# Redesigning a minibinder against a fungal CID domain-containing protein

The target is a CID domain-containing protein from Dothideomycetes.

Target sequence: MAFTEDSLKAKLSSLNETQEAISTVGQWILFHRRHAERIAQVWIQRMRESTPSKKLVLIYLANEITQTSKMRKKEEFLRAFEPILADATQIAYKGSPADTQNKIRRVVEVWRQRNIFNPAVQQEVREEA

Starting binder: SDLTYAEARRKFKEMLTDMDEDDPGADAEFEAQMRESLRHFQKAYKRLRAEYRRAARRLGAGSDEARAVRKELRQAGNFVTIIKGILA

All structures and binding effects here are computed estimates that only experiments could confirm.

## Round 1: F to E at position 30, F to T at position 79

How should this variant rank against the starting design in predicted binding?

Result: Far below it.

The binder's F30, on helix 2, lies against target M1, W28 and F31, while F79, on helix 3, meets target E20. The variant cannot be placed reliably on the target. A charge in that greasy patch is a plausible cause, though the two replacements cannot be separated.

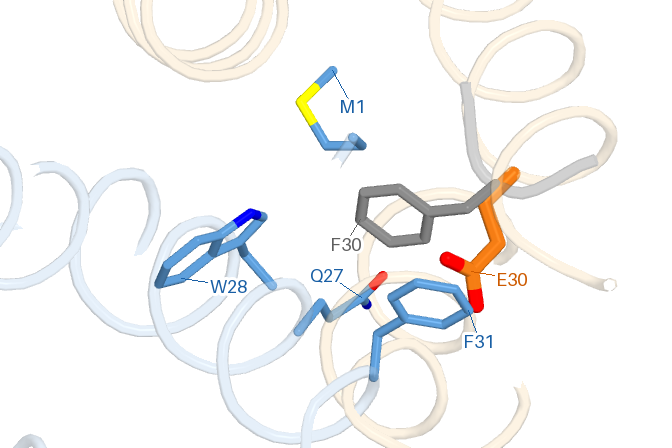
F to E at position 30, overlaid on the earlier pose, with the old side chain gray, the new one orange and target M1, Q27, W28 and F31 blue. Only one of the repeated predictions is pictured each time, with dashes for its possible hydrogen bonds; the description keeps to bonds found in a majority of the models.

## Round 2: F to Y at position 30, I to L at position 86

What affinity change is expected?

Result: A decrease.

Y30 keeps the phenylalanine's partners but brings a polar hydroxyl among them. On helix 3, I86 touches target M1, K11, T24 and W28, whereas L86 reaches only K11 and W28. Either the hydroxyl or the reduced packing could be responsible.

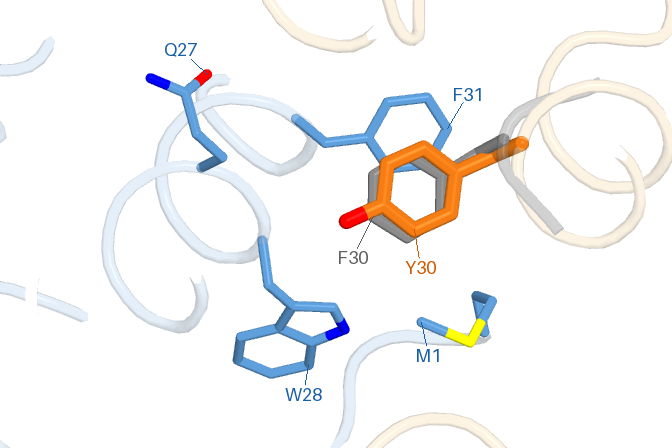
F to Y at position 30, with target M1, Q27, W28 and F31.

## Round 3: D to K at position 18, F to H at position 30

Does this variant gain or lose affinity?

Result: It is predicted to lose a great deal.

No dependable binding pose emerges. The binder's loop residue D18 only grazes target K74, but lysine there could repel it. Histidine, smaller and more polar than phenylalanine, may also suit target W28 and F31 poorly.

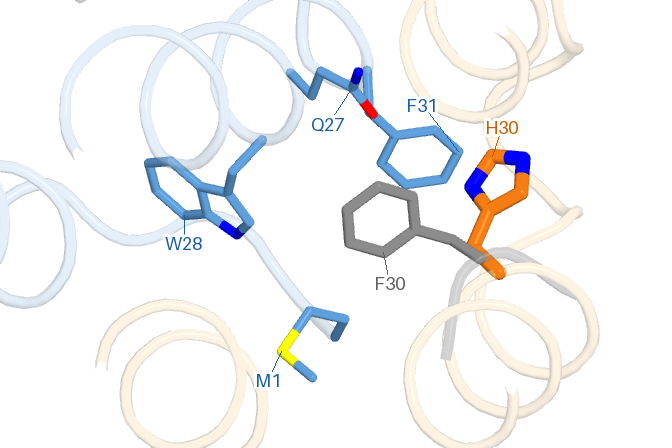
F to H at position 30, overlaid on the earlier pose, with target M1, Q27, W28 and F31.

## Round 4: D to E at position 18, E to M at position 21, I to L at position 82

Where should this variant rank against the running best?

Result: Below it in predicted binding.

The binder's loop residue E21 touches target F31 and R34 and hydrogen-bonds to the R34 backbone. In a shifted pose, M21 instead meets target Q27, L30, F31 and R72. The binder's E18 finds no lasting partner, and L82 keeps target A21 and T24 but loses E20. Binder D22 swaps its salt bridge from target R34 to K74. The new contacts apparently fail to repay those lost.

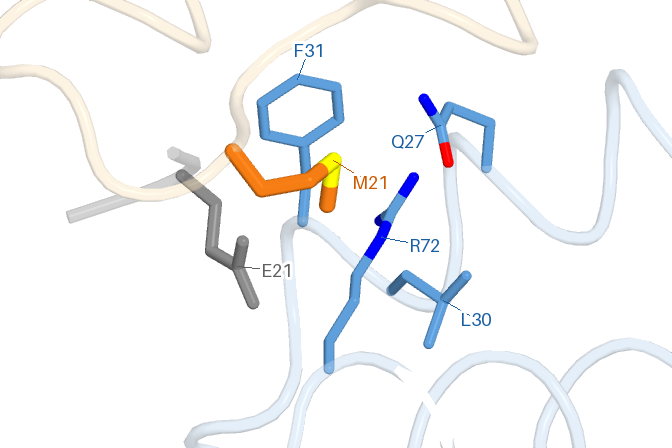
E to M at position 21, with the old binder overlaid on the new pose and target Q27, L30, F31 and R72.

## Round 5: A to G at position 26, D to H at position 27

How is affinity expected to change?

Result: It rises, and this variant becomes the running best.

Both positions are on helix 2. G26 gives up most of alanine's contact with target F31, while H27 rests against that ring, which D27 only brushed. The binder's E21 also gains a backbone-to-backbone hydrogen bond with F31. Glycine may make room while histidine offers a better surface than a carboxylate, but neither is tested alone.

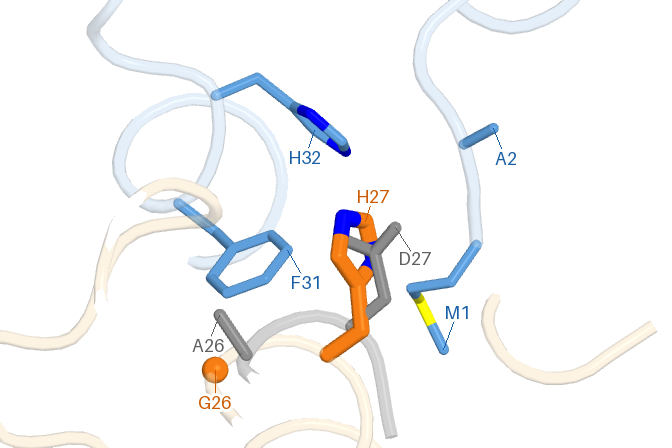
D to H at position 27 and A to G at position 26, with target M1, A2, F31 and H32.

## Round 6: M to L at position 19, F to M at position 79

Is affinity gained or lost?

Result: Neither; predicted affinity is about the same.

In the loop, L19 sits against target F31, which M19 now only skims. M79 meets target E20 as phenylalanine did, suggesting that this contact needs no ring. The running best stays.

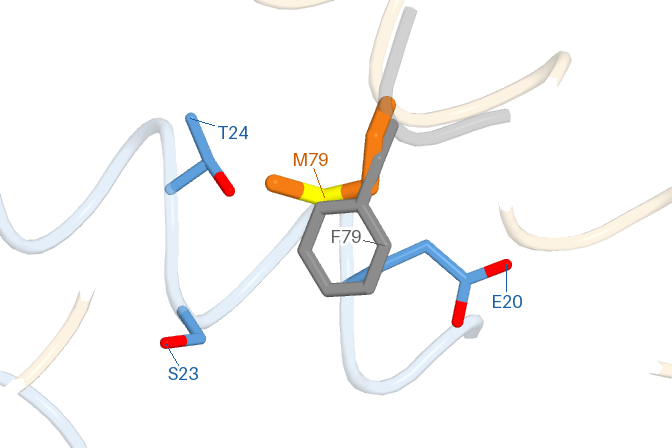
F to M at position 79, with target E20, S23 and T24.

## Round 7: F to I at position 12, L to F at position 87

How should this variant compare with the running best?

Result: It ranks lower in predicted binding.

On helix 1, F12 covers target T24, whereas I12 meets target E20. F87, on helix 3, makes fuller contact with target M1. Binder Y5 and R9 gain polar bonds to E20, but the loop loses hydrogen bonds to target R72 and H35, which may matter more.

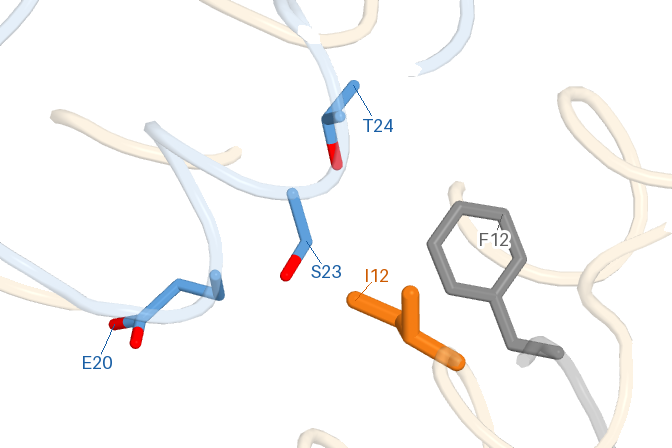
F to I at position 12, with target E20, S23 and T24.

## Round 8: L to K at position 16, E to V at position 21

What is the expected effect on affinity?

Result: None to speak of, so the running best stays.

The binder's K16 loses leucine's contacts with target Q27 and R72. V21 still touches target R34 but gives up glutamate's salt bridge to it and hydrogen bonds to F31, H32 and H35. New backbone bonds, from binder F12 to target Q27 and binder M15 to target R72, may compensate.

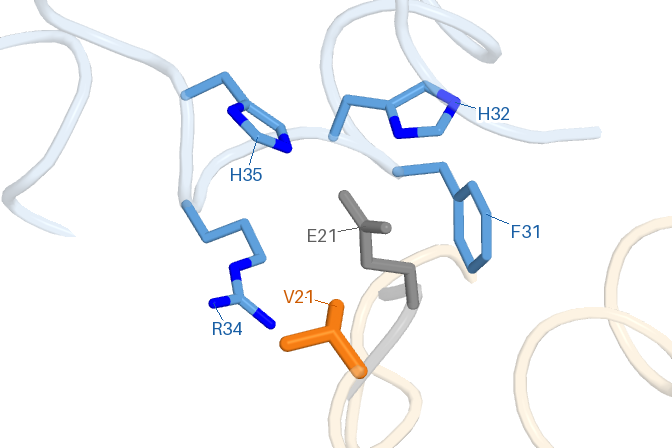
E to V at position 21, with target F31, H32, R34 and H35.

## Round 9: E to H at position 21, F to W at position 30, L to F at position 87

Does affinity rise or fall?

Result: It falls sharply in the prediction.

The binder's H21 keeps only a contact with target F31, losing glutamate's polar bonds. W30 leaves target M1 and reaches T24, while F87 hardly meets M1. The pose shifts and binder F12 comes off T24, perhaps because tryptophan is too bulky.

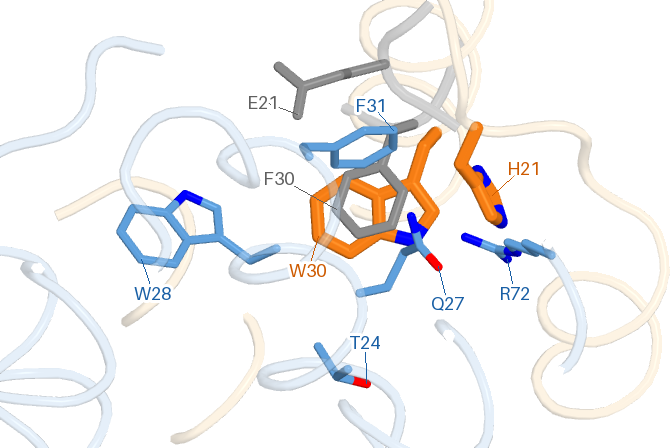
F to W at position 30 and E to H at position 21, with the old binder overlaid on the new pose and target T24, Q27, W28, F31 and R72.

## Round 10: M to L at position 19, E to T at position 21

Where should this pair rank against the running best?

Result: Far below it in predicted binding.

L19 again lies against target F31. T21 touches target L30 and F31 but loses glutamate's bonds, and the loop's L16 and D18 let go of target R72. Since L19 appeared harmless in round 6, suspicion falls on threonine. Unlike the valine variant, this one gains no compensating bonds.

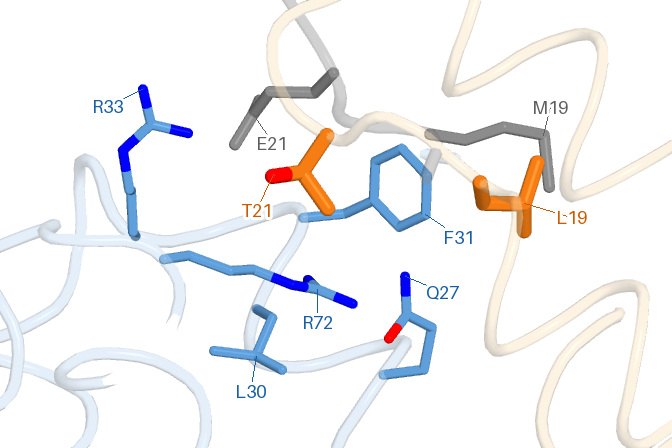
E to T at position 21 and M to L at position 19, with the old binder overlaid on the new pose and target Q27, L30, F31, R33 and R72.

## Round 11: N to D at position 78, I to A at position 82

What change in affinity is expected?

Result: An increase, making this the running best.

On helix 3, D78 brings a like charge close to target E20, and A82 keeps target T24 while losing E20 and A21. These contacts do not explain the gain. A smaller residue may let the binder settle differently: its F12 gains target Q27, M19 regains F31, and H27 hydrogen-bonds to the M1 backbone.

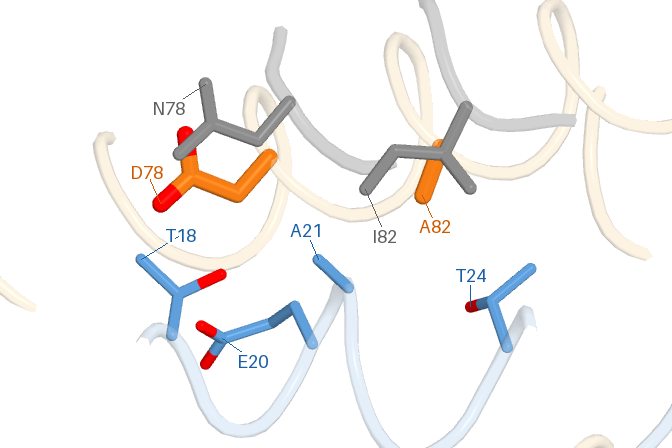
I to A at position 82 and N to D at position 78, with target T18, E20, A21 and T24.

## Round 12: E to Q at position 21, F to L at position 30

Does this pair gain or lose affinity?

Result: A large loss is predicted.

The variant has no trustworthy pose. Glutamine removes the charge that pairs with target R34, and leucine removes the ring that meets target W28 and F31. Either could contribute.

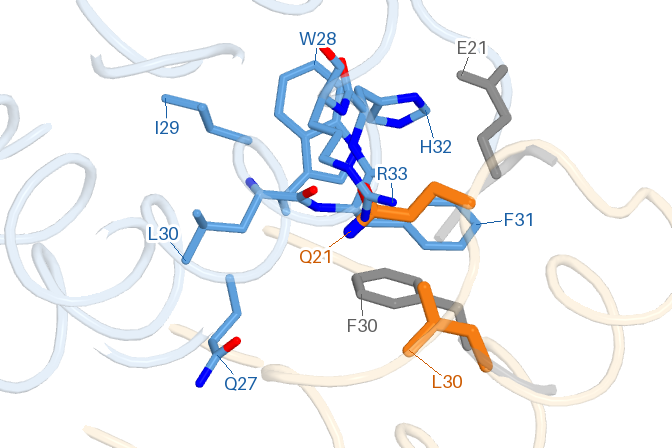
E to Q at position 21 and F to L at position 30, overlaid on the earlier pose, with target Q27, W28, I29, L30, F31, H32 and R33.

## Round 13: M to L at position 19, E to D at position 21, D to T at position 23

How should this variant rank against the running best?

Result: Above it in predicted binding, so it is carried forward.

The binder's D21 keeps the bonds to target F31, R34 and H35 and now nestles against H32 and R34. L19 stays on F31 and adds a backbone hydrogen bond to target R33. Position 23 has no lasting partner before or after, while binder K13 and M15 gain backbone bonds to target R72. The shorter acid may draw the loop closer, though the replacements share the credit.

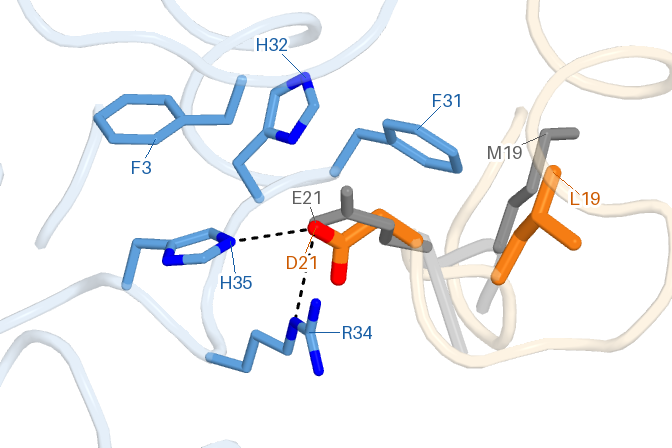
E to D at position 21 and M to L at position 19, with target F3, F31, H32, R34 and H35.

## Round 14: G to L at position 26, F to L at position 30

What should happen to affinity?

Result: A large decrease is expected.

Again no reliable pose is found. Leucine may crowd target F31 where glycine only skims it, and the binder's L30 lacks the flat aromatic face that met target W28 and F31.

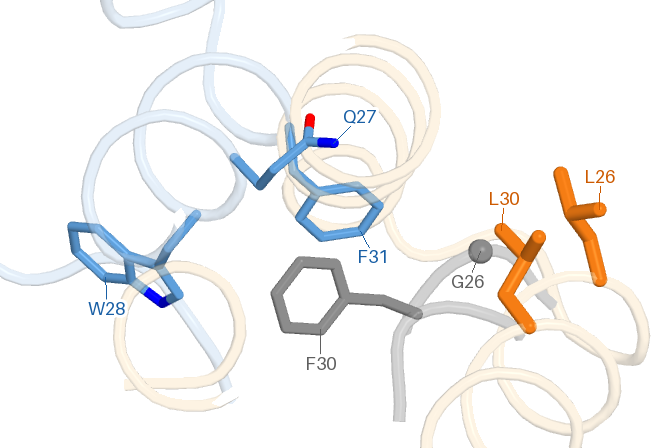
F to L at position 30 and G to L at position 26, overlaid on the earlier pose, with target Q27, W28 and F31.

## Round 15: D to E at position 20, I to P at position 83

Is this a gain or a loss of affinity?

Result: A heavy predicted loss.

The binder's D20 forms a salt bridge with target R33, and I83 only brushes target T24. The variant's placement is uncertain. Glutamate preserves the charge, so proline disrupting helix 3 seems the likelier cause.

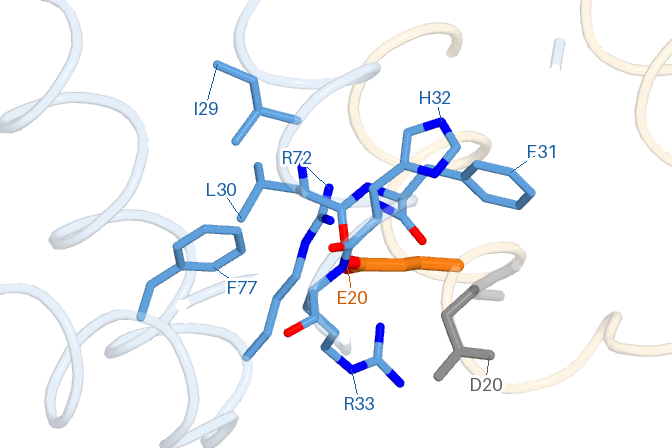
D to E at position 20, overlaid on the earlier pose, with target I29, L30, F31, H32, R33, R72 and F77.

## Round 16: D to N at position 21, D to A at position 78, F to H at position 79

Where should this variant stand against the running best?

Result: Below it in predicted binding.

The binder's N21 keeps the backbone bond to target F31 but loses the R34 salt bridge and H35 hydrogen bond. A78 and H79 both still touch target E20. Removing the like charge at position 78 apparently does not offset the other changes.

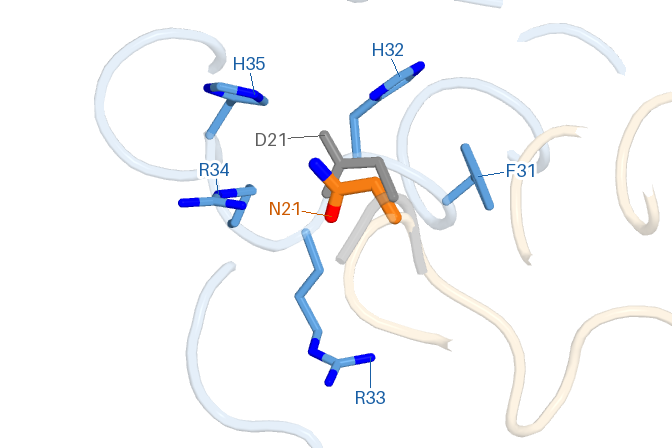
D to N at position 21, with target F31, H32, R33, R34 and H35.

## Round 17: D to E at position 20, Q to G at position 75

What affinity change is expected from this pair?

Result: A decrease.

The binder's E20 retains the salt bridge with target R33, which supports blaming proline in round 15. G75 nearly loses glutamine's contact with target E20, and binder R74 loses its salt bridge to that residue. Glycine may also loosen helix 3.

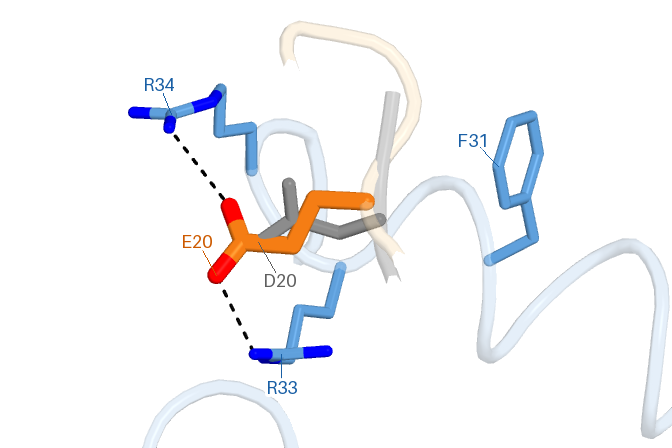
D to E at position 20, with target F31, R33 and R34.

## What this target wants

The best design comes from round 13 and carries the replacements of rounds 5, 11 and 13. Its interface is modelled with confidence, and its predicted binding is far better than the starting design's.

Final binder: SDLTYAEARRKFKEMLTDLDDDTPGGHAEFEAQMRESLRHFQKAYKRLRAEYRRAARRLGAGSDEARAVRKELRQAGDFVTAIKGILA

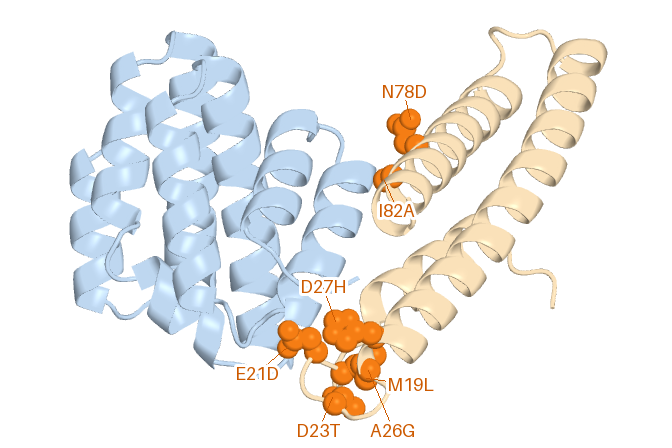
The final complex, with the target pale blue, the binder pale orange and side chains that differ from the start as orange spheres.

The predictions favor nonpolar and ring-shaped side chains around target W28 and F31. Binder F30 meets both, with L19 and H27 against F31 and I86 against W28. Every variant replacing F30 fares worse, though always alongside other replacements. Binder F12 covers target S23, T24 and Q27.

In the loop, they favor acids at positions 20 to 22, facing target R33 and R34. Aspartate at 21 belongs to the best combination, although the valine variant shows that losing this charge can be tolerated. Backbone bonds to target F31, R33 and R72 complete the loop's hold.

They also favor designs with small residues at positions 26 and 82, and with R74 and Q75 beside target E20. Avoid proline or glycine in this stretch of helix 3, bulk at position 26, and polar or oversized side chains at position 30.